# Designing an antibody Fv against a sulfur carrier protein

How can one binder suit both a greasy patch of phenylalanines and a neighboring run of loop residues rich in charges and hydrogen-bonding groups? That is the problem posed by this site on the molybdopterin synthase sulfur carrier subunit from Marinomonas. Nothing here is measured in a lab: structures and outcomes alike are computed predictions.

Target sequence: MAKIKVVYFASIKEMLGKDSEVIELDASLSVSDLKERLASQYAQPELASSKTKAAIDQEFARDGDIIDPLSVTEVAFFPPVTGG

Starting design: VH: DVQLQESGPSLVKPSQTLSLTCSVTGDSVTSSIWSWIRKFPGNRLEYMGYVSPSGDTGYNPSLKSRISITRDTSKNQYYLDLNSVTTEDTATYYCANLKRGYWGQGTLVTVSA VL: DIVLTQSPATLSVTPGNSVSLSCRASQSIYNFLHWYQQKSHESPRLLIKAATTLMSGIPSRFSGSGSGTDFTLSINSVETEDFGMYFCQQSLIEPRTFGGGTKLEIK

Here is the predicted structure of the unmutated complex.
């Protein structure tokens, strides 16, 4: 089991009532898989939406990107940014 | 230690394709996101694009019709092709791993008739 | 694209004095802002990651602060090796973008 920090910004932080947590992973998973796991855990289906954006170790990430708990230390979730 | 080294021509004629190679040592070209960045005269930096561990690419929209980034895992290299160059493409080109803060030495490419 | 505006464009300083360099983003990028130093004829060097995290091997006279849209790189007691270009870079939204740079030069 490896631990990663999950950080929540803006409306995602407000939705969940916390700004971060540590979760344990026993295998790699995609960003979308982690979203679905957290959405189920918190009963917040919007968290699994494609509108919920992610970053892996302070670099933007796509839903299909893989989180390898042996090399990733932090994943962030945040709402869509407006404007260009 | 991770090291990146750019190689390719220093002079390219307008309308030709600029082709550069980045040789990576100390890490695998499939282990991370690997990027190309260029620095224009006057010190402006432009992010050009990347290749991911899965082989997917992402390109700056300003270059999207002209840029191609590829890799060769057996040589542990990745490549930049920039089509239809003009004198405005004169710049120092860097390969880089931005996550880890590793950059090549940079190679100046001049586009001139 | 997210525009990063750095000010001032040029900053002249006598060694031993302290300076602050500004980077302002066109929209919130949370803490996804990174600072680079580039000296003449060298590759950029990552100084500060995620607005505030000092990279290993970077002197403690460098520090970063800010979040959202306004970010600052501070250098306490500038040394002669610190002169050169400083760039901010955002990693929140494709395409990644750089600021226009601040040239730190001897007064």
């Amino acid at each position: 089991m490896a631990k990663i920090k999950v950080v929540y910004f803006a409306s995602i932080k407000e939705m969940l009532g916390k700004d971060s947590e540590v979760i344990e992973l026993d295998a790699s998973l995609s960003v979308s898989d982690l979203k679905e796991r957290l959405a189920s855990q918190y009963a917040q289906p919007e968290l699994a939406s494609s509108k919920t954006k992610a970053a892996i170790d302070q670099e933007f990430a796509r839903d299909g990107d893989i989180i390898d708990p042996l090399s990733v230390t932090e994943v962030a979730f945040f709402p869509p940014v407006t404007g260009g | 230690d991770v090291q990146l080294q750019e190689s390719g021509p220093s002079l390219v004629k307008p309308s030709q394709t600029l082709s550069l190679t980045c040789s990576v040592t100390g890490d695998s070209v499939t282990s991370s996101i690997w990027s190309w960045i260029r620095k224009f005269p006057g010190n402006r930096l432009e992010y050009m694009g990347y290749v991911s561990p899965s082989g997917d690419t992402g390109y700056n929209p300003s270059l999207k019709s002209r840029i191609s980034i590829t890799r060769d895992t057996s040589k542990n290299q990745y490549y930049l092709d920039l089509n239809s160059v003009t004198t405005e493409d004169t710049a120092t080109y860097y390969c880089a791993n931005l996550k880890r803060g590793y950059w090549g030495q940079g190679t100046l490419v001049t586009v001139s008739a | 694209d997210i525009v990063l505006t750095q000010s001032p464009a040029t900053l002249s300083v006598t060694p031993g004095n302290s300076v602050s360099l500004s980077c302002r983003a066109s929209q919130s990028i949370y803490n996804f802002l990174h600072w680079y130093q580039q000296k003449s004829h060298e590759s950029p060097r990552l100084l500060i990651k995620a607005a505030t995290t000092l990279m290993s091997g970077i002197p403690s006279r460098f520090s970063g602060s800010g979040s959202g849209t306004d970010f600052t790189l501070s250098i306490n007691s500038v040394e002669t090796e610190d002169f050169g270009m400083y760039f901010c870079q955002q990693s929140l939204i494709e395409p990644r973008t750089f600021g226009g740079g601040t040239k730190l030069e001897i007064k």

Residues are numbered sequentially along each chain, not by an antibody scheme. Each trial modifies the current lead, initially the starting design, and is compared with it.

## Heavy-chain Y50G, light-chain Q27M+Y30G

What happens when heavy-chain Y50G joins light-chain Q27M+Y30G?

Predicted affinity falls sharply. In the current lead, heavy-chain Tyr50 hydrogen-bonds to target Arg62, light-chain Gln27 to the backbone of target Thr82, and light-chain Tyr30 lies against target Phe9, Ala10 and Phe78. The variant cannot be placed reliably. Losing two rings and a polar amide probably strips away these contacts, though no single substitution can be blamed.

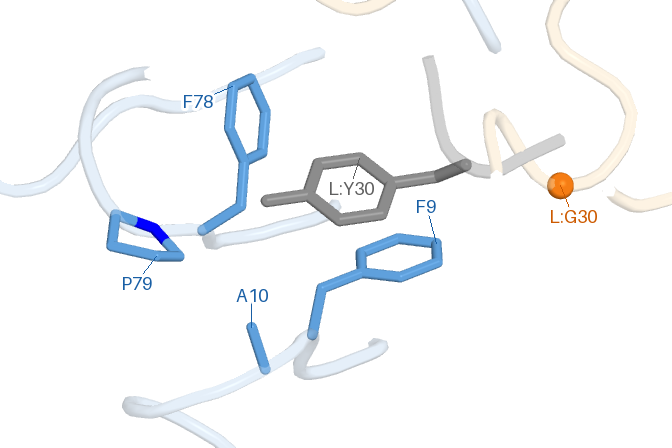
Light-chain Y30G, with the old side chain in gray, the new residue in orange, and target Phe9, Ala10, Phe78 and Pro79 in blue. Only one of the repeated predictions is pictured each time, with dashes for its possible hydrogen bonds; the text follows the consensus of the predictions, so the two can differ.

## Heavy-chain L98M, light-chain F32L+S91E+R96K

How does heavy-chain L98M fare with light-chain F32L+S91E+R96K?

It comes out far behind in the prediction, with an uncertain binding mode. Heavy-chain Leu98 only grazes target Glu59, but light-chain Phe32 touches target Phe9, Ala55 and Gln58. Light-chain Ser91 hydrogen-bonds to the backbone of target Gln58 and Phe60 and rests against Glu59, while light-chain Arg96 forms a salt bridge with that glutamate and touches target Phe60. Among several possible costs, the new light-chain Glu91 would put like charges side by side.

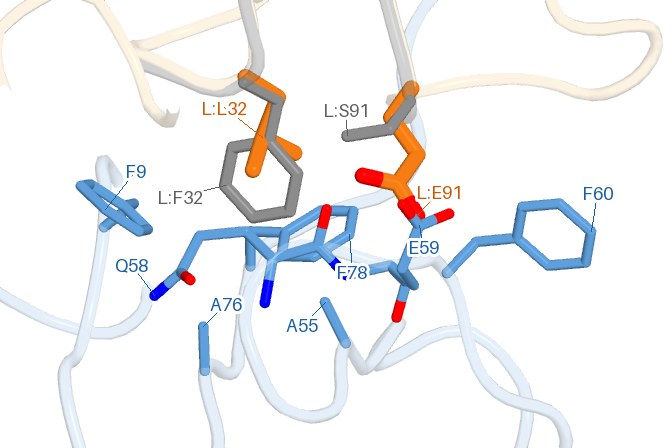
Light-chain F32L+S91E, overlaid on the earlier pose, near target Phe9, Gln58, Glu59 and Phe60.

## Light-chain F32N

What does light-chain F32N do alone?

It is predicted to destabilize the complex greatly. No dependable structure emerges, but small, polar asparagine is presumably a poor replacement for a ring spanning target Phe9, Ala55 and Gln58.

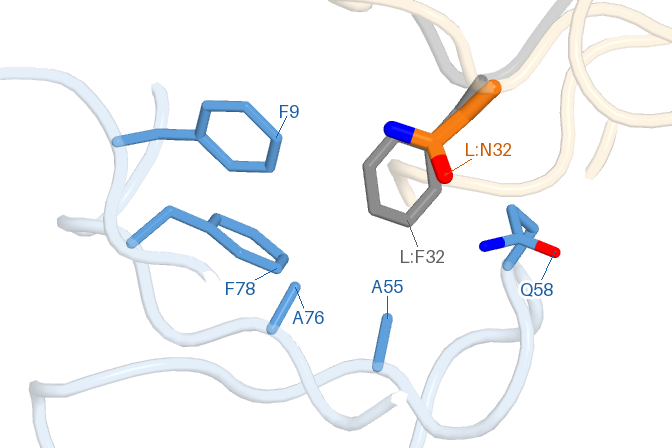
Light-chain F32N with target Phe9, Ala55, Gln58 and Phe78.

## Light-chain H34T

Does light-chain H34T make a difference?

It is predicted to be deleterious. Light-chain His34 only brushes target Gln58, and the threonine's contacts are uncertain, so the contacts do not explain the loss.

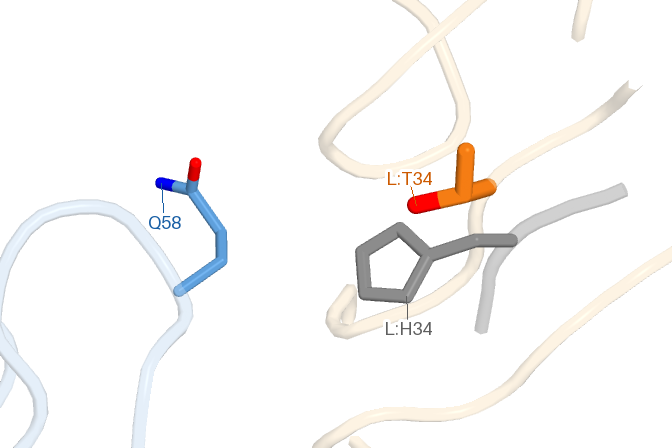
Light-chain H34T beside target Gln58.

## Light-chain E94R

What follows from reversing a charge with light-chain E94R?

Predicted affinity falls. Light-chain Glu94 leans on target Phe60 and forms a salt bridge with target Arg62. The variant's placement is unclear, but arginine would likely turn that attraction into repulsion.

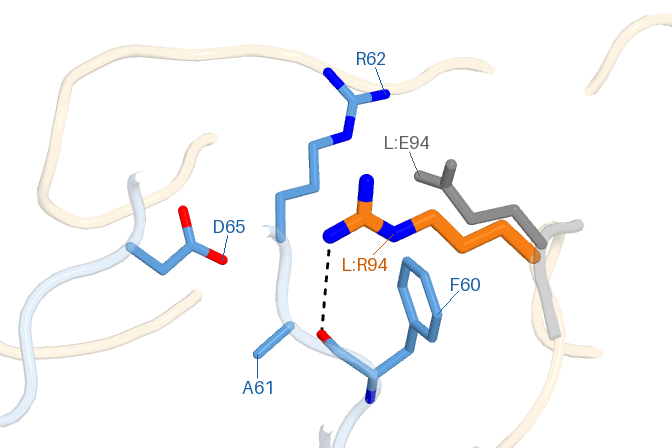
Light-chain E94R with target Phe60, Arg62 and Asp65.

## Light-chain Y30V+S91Y+L92G+R96L

How does the design respond to light-chain Y30V+S91Y+L92G+R96L?

The set is predicted to be strongly deleterious, and its geometry is unresolved. Valine and glycine offer less surface to target Phe78 than light-chain Tyr30 and Leu92 do. Tyrosine may crowd the target backbone that light-chain Ser91 holds, and leucine cannot keep the salt bridge from light-chain Arg96 to target Glu59. Any of these could contribute.

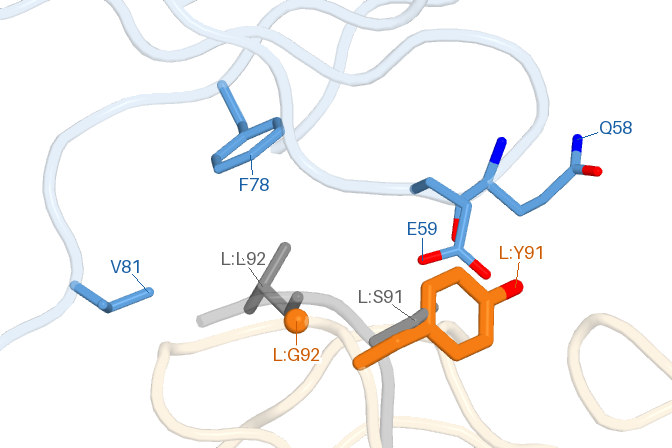
Light-chain S91Y+L92G, overlaid on the earlier pose, near target Gln58, Glu59, Phe78 and Val81.

## Light-chain L92F

What is the effect of light-chain L92F?

Predicted affinity drops steeply. Light-chain Leu92 sits against target Phe78, whereas the variant has no trustworthy placement. Both side chains are hydrophobic, so the likely difficulty is the size and shape of the rigid ring.

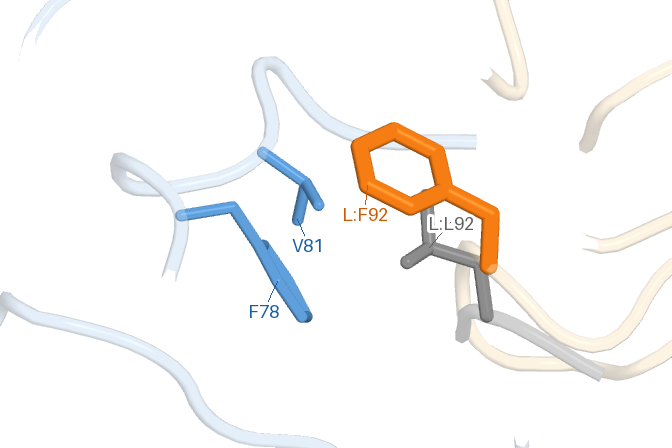
Light-chain L92F beside target Phe78 and Val81.

## Heavy-chain S52R+K99R, light-chain I93L

What comes of heavy-chain S52R+K99R with light-chain I93L?

The variant comes out ahead in the prediction and becomes the current lead. Heavy-chain Ser52 has no lasting target contact, but Arg52 forms a salt bridge with target Asp65 and lies against target Arg62 despite their like charges. Heavy-chain Arg99 touches target Asp57 and Glu59, giving up the lysine's salt bridge to Asp57. Light-chain Leu93 keeps the contact with target Val81. Arginine's long reach toward acidic residues may explain the gain, although no substitution is tested separately.

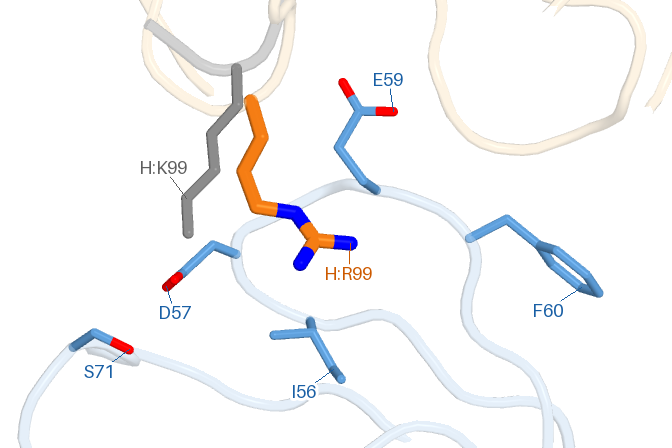
Heavy-chain K99R with target Asp57, Glu59 and Ser71.

## Heavy-chain G58S

What does heavy-chain G58S change?

It is predicted to be neutral and is not kept. Unlike glycine, the serine makes glancing contact with target Arg62, while heavy-chain Tyr50 loses its hydrogen bond to that residue. The two effects may cancel, or both may be minor.

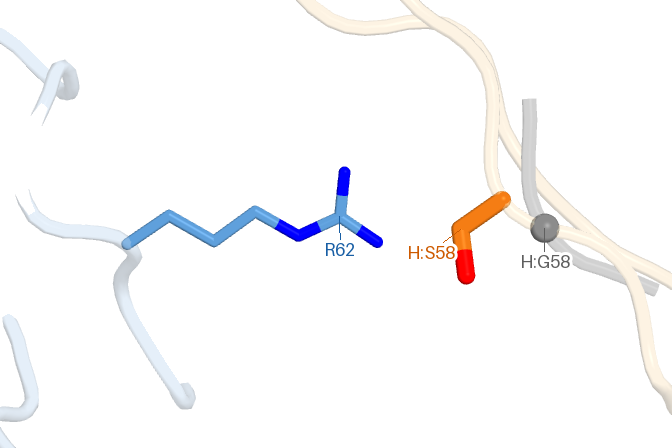
Heavy-chain G58S near target Arg62.

## Light-chain K49R+S91H+L92V

Where does light-chain K49R+S91H+L92V leave the design?

It comes out behind in the prediction. Light-chain Arg49 keeps the lysine's contact with target Gln58 and adds a hydrogen bond to the backbone of target Asp57. Light-chain Val92, like leucine, meets target Phe78 and Val81. However, light-chain His91 merely skims target Gln58, Glu59 and Phe60, without the serine's hydrogen bonds, and light-chain Glu94 loses its salt bridge to target Arg62. These polar losses plausibly outweigh the added bond.

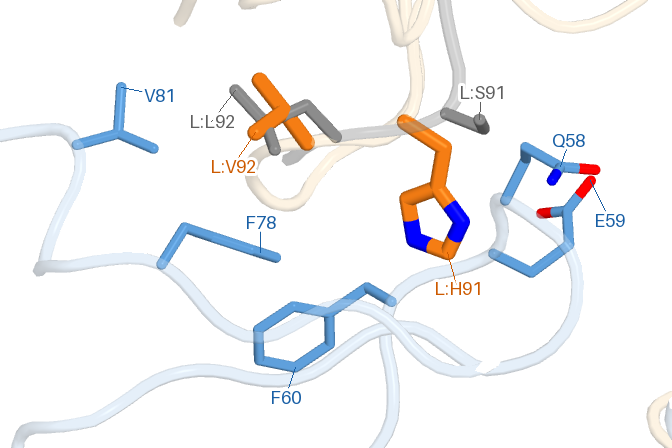
Light-chain S91H+L92V with target Gln58, Glu59, Phe60, Phe78 and Val81.

## Heavy-chain R52D+R99V, light-chain S91W+L93Y

What if heavy-chain R52D+R99V accompanies light-chain S91W+L93Y?

The combination is predicted to destabilize the complex severely, leaving the new contacts unknown. Heavy-chain Asp52 would face target Asp65 with a like charge, and heavy-chain Val99 lacks arginine's reach toward target Asp57 and Glu59. Bulky rings may also fit poorly where light-chain Ser91 meets the target backbone and light-chain Leu93 meets target Val81.

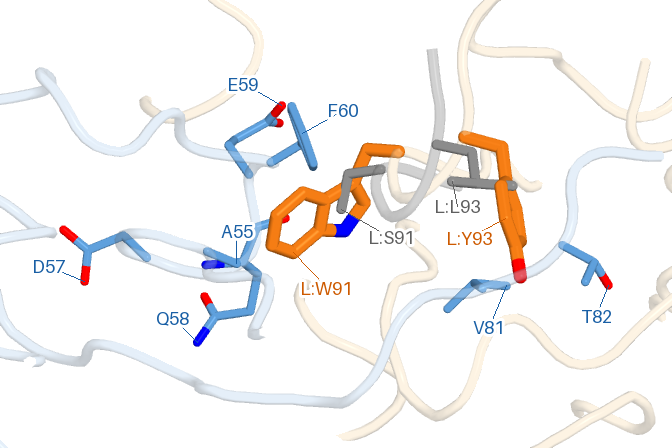
Light-chain S91W+L93Y, overlaid on the earlier pose, near target Gln58, Glu59, Phe60 and Val81.

## Heavy-chain D56S, light-chain S91A+L93R+R96F

How does heavy-chain D56S perform with light-chain S91A+L93R+R96F?

Predicted affinity falls a long way, and the partners find no convincing arrangement. On the light chain, the substitutions remove the Ser91 hydroxyl near target Gln58, bring a charge toward nonpolar target Val81, and take away the Arg96 charge that pairs with target Glu59. Each seems costlier than altering heavy-chain Asp56, which has only slight contact with target Arg62, but this trial cannot separate them.

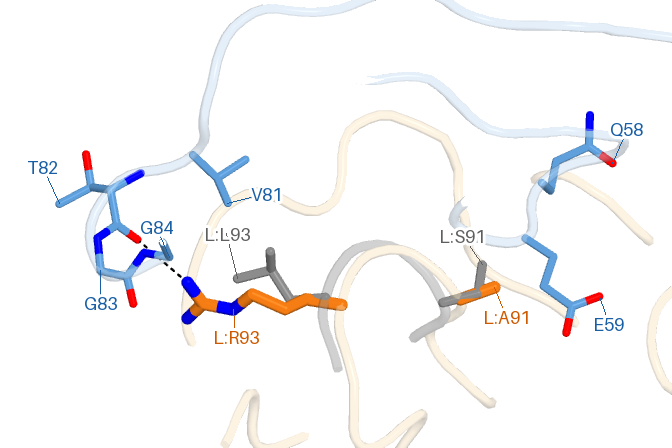
Light-chain S91A+L93R with target Gln58, Glu59, Val81 and Thr82.

## Heavy-chain S32D+P53Q+G58S, light-chain Y30F

What results from heavy-chain S32D+P53Q+G58S with light-chain Y30F?

Together they are predicted to be beneficial, and all are carried into the current lead. Light-chain Phe30 retains the tyrosine's contacts with target Phe9 and Phe78 and adds Val81, suggesting that a ring without a hydroxyl suits this nonpolar patch. Light-chain Lys49 also gains a salt bridge with target Glu59.

Heavy-chain positions 32 and 53 have no persistent target contact before or after. Heavy-chain G58S, neutral alone, again brings a faint contact with target Arg62 as the hydrogen bond from heavy-chain Tyr50 disappears. The credit belongs to the group.

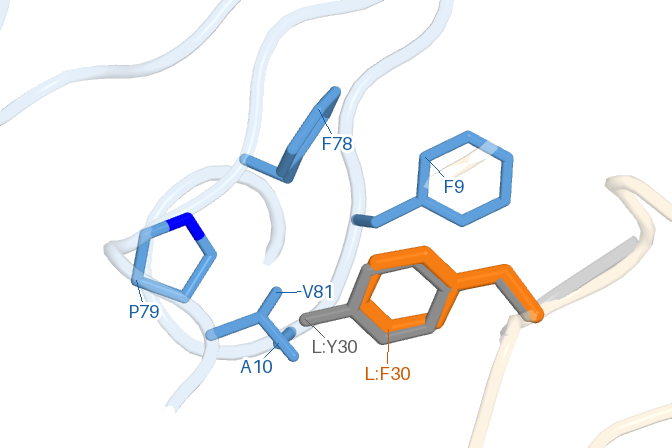
Light-chain Y30F with target Phe9, Ala10, Phe78 and Val81.

## Heavy-chain S58L, light-chain F30I+L93I+R96K

How does heavy-chain S58L with light-chain F30I+L93I+R96K compare?

It comes out behind in the prediction. On the light chain, Ile30 keeps target Phe9 and Phe78 but loses Val81, which Ile93 now scarcely reaches, and Phe32 loses target Phe9. Light-chain Lys96 preserves the salt bridge to target Glu59, although the one from light-chain Lys49 disappears. Heavy-chain Leu58 loses touch with target Arg62, and heavy-chain Arg52 shifts its packing from that residue to target Asp65. Looser hydrophobic packing is one reasonable explanation.

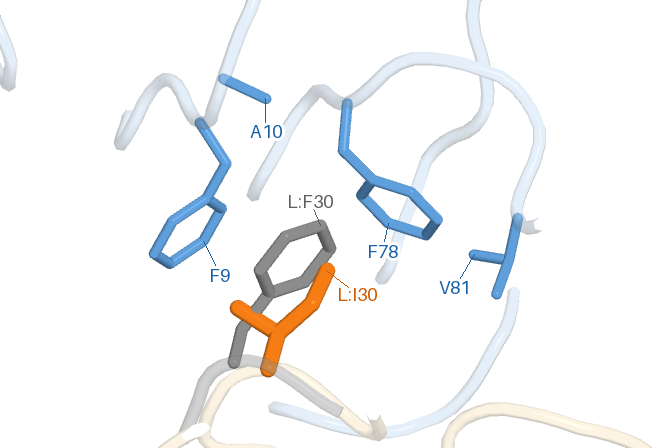
Light-chain F30I with target Phe9, Ala10, Phe78 and Val81.

## Heavy-chain D56L

What does heavy-chain D56L bring?

It is predicted to destabilize the complex. Heavy-chain Asp56 lies just within reach of target Arg62, while leucine makes no consistent contact. Opposite charges attract even without close packing, so the aspartate may contribute more than its small contact suggests.

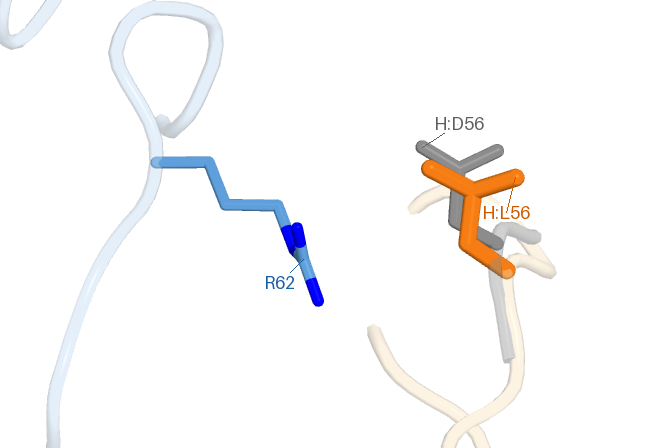
Heavy-chain D56L near target Arg62.

## Light-chain P95L

What happens with light-chain P95L?

Predicted affinity rises sharply, and this variant becomes the current lead. Neither proline nor leucine makes sustained contact with the target. Elsewhere, light-chain Gln27 gains contact with target Val81, and light-chain Phe30 with target Ala10. Proline restricts the backbone, so replacing it may let the light-chain loops settle more favorably, though the contacts alone do not establish why the gain is so large.

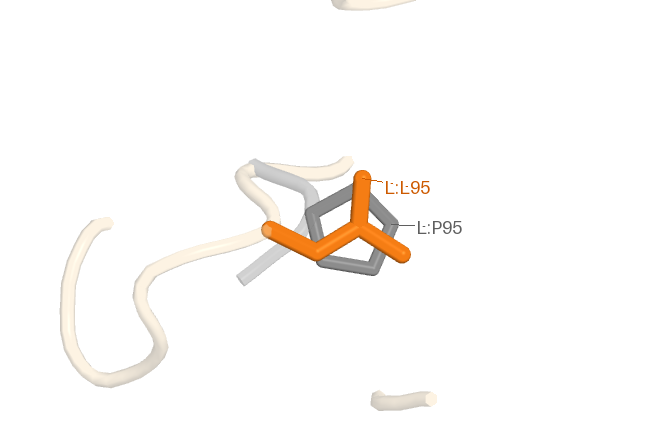
Light-chain P95L, with no target residue near enough to be drawn.

## Light-chain F32V+L92R+R96S

How does light-chain F32V+L92R+R96S turn out?

It comes out far behind in the prediction and cannot be positioned with confidence. In the current lead, light-chain Phe32 touches target Phe9, Ala55, Gln58 and Phe78, light-chain Leu92 meets target Phe78 and Val81, and light-chain Arg96 pairs with target Glu59. Shrinking the first, charging the second and neutralizing the third probably undermines both the nonpolar and the charged parts of the interface.

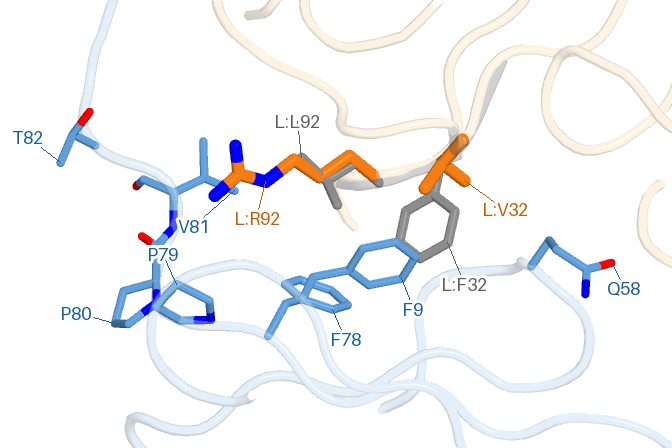
Light-chain F32V+L92R, overlaid on the earlier pose, near target Phe9, Gln58, Phe78 and Val81.

## The resulting design

Which design is best overall?

It carries heavy-chain S32D+S52R+P53Q+G58S+K99R and light-chain Y30F+I93L+P95L. It comes out far ahead of the starting design in the prediction, with a confidently modelled interface.

Final design: VH: DVQLQESGPSLVKPSQTLSLTCSVTGDSVTSDIWSWIRKFPGNRLEYMGYVRQSGDTSYNPSLKSRISITRDTSKNQYYLDLNSVTTEDTATYYCANLRRGYWGQGTLVTVSA VL: DIVLTQSPATLSVTPGNSVSLSCRASQSIFNFLHWYQQKSHESPRLLIKAATTLMSGIPSRFSGSGSGTDFTLSINSVETEDFGMYFCQQSLLELRTFGGGTKLEIK

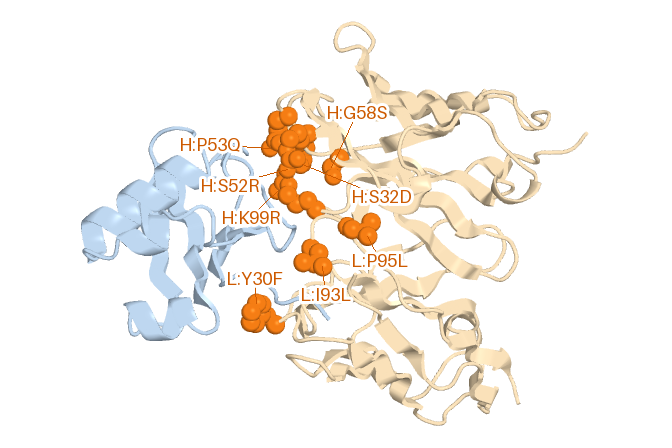
The whole final complex, with the target in pale blue, the binder in pale orange, and side chains that differ from the start as orange spheres.

## What does this target want from a binder?

Over target Phe9, Phe78 and Val81, the predictions favor nonpolar side chains of the proper shape: phenylalanine at light-chain positions 30 and 32, and leucine at 92. The evidence is clearest at 32 and 92, where a polar replacement and a larger ring, respectively, each cause a large predicted loss.

Along the target backbone from Gln58 to Phe60, they favor small, hydrogen-bonding light-chain Ser91. Every variant replacing it falls behind, though always with other substitutions present.

Around it, they favor complementary charges. Light-chain Arg96 and Lys49 pair with target Glu59, light-chain Glu94 with target Arg62, and heavy-chain Arg52 with target Asp65. In the final model, heavy-chain Arg99 forms a salt bridge with target Asp57 and hydrogen-bonds to target Ser71.

Residues with little or no direct contact matter too, as the predictions prefer light-chain Leu95 to proline, light-chain His34 to threonine, and heavy-chain Asp56 to leucine. They argue against trimming the aromatic rings, crowding light-chain positions 91 and 92, and removing the acidic side chains near target Arg62.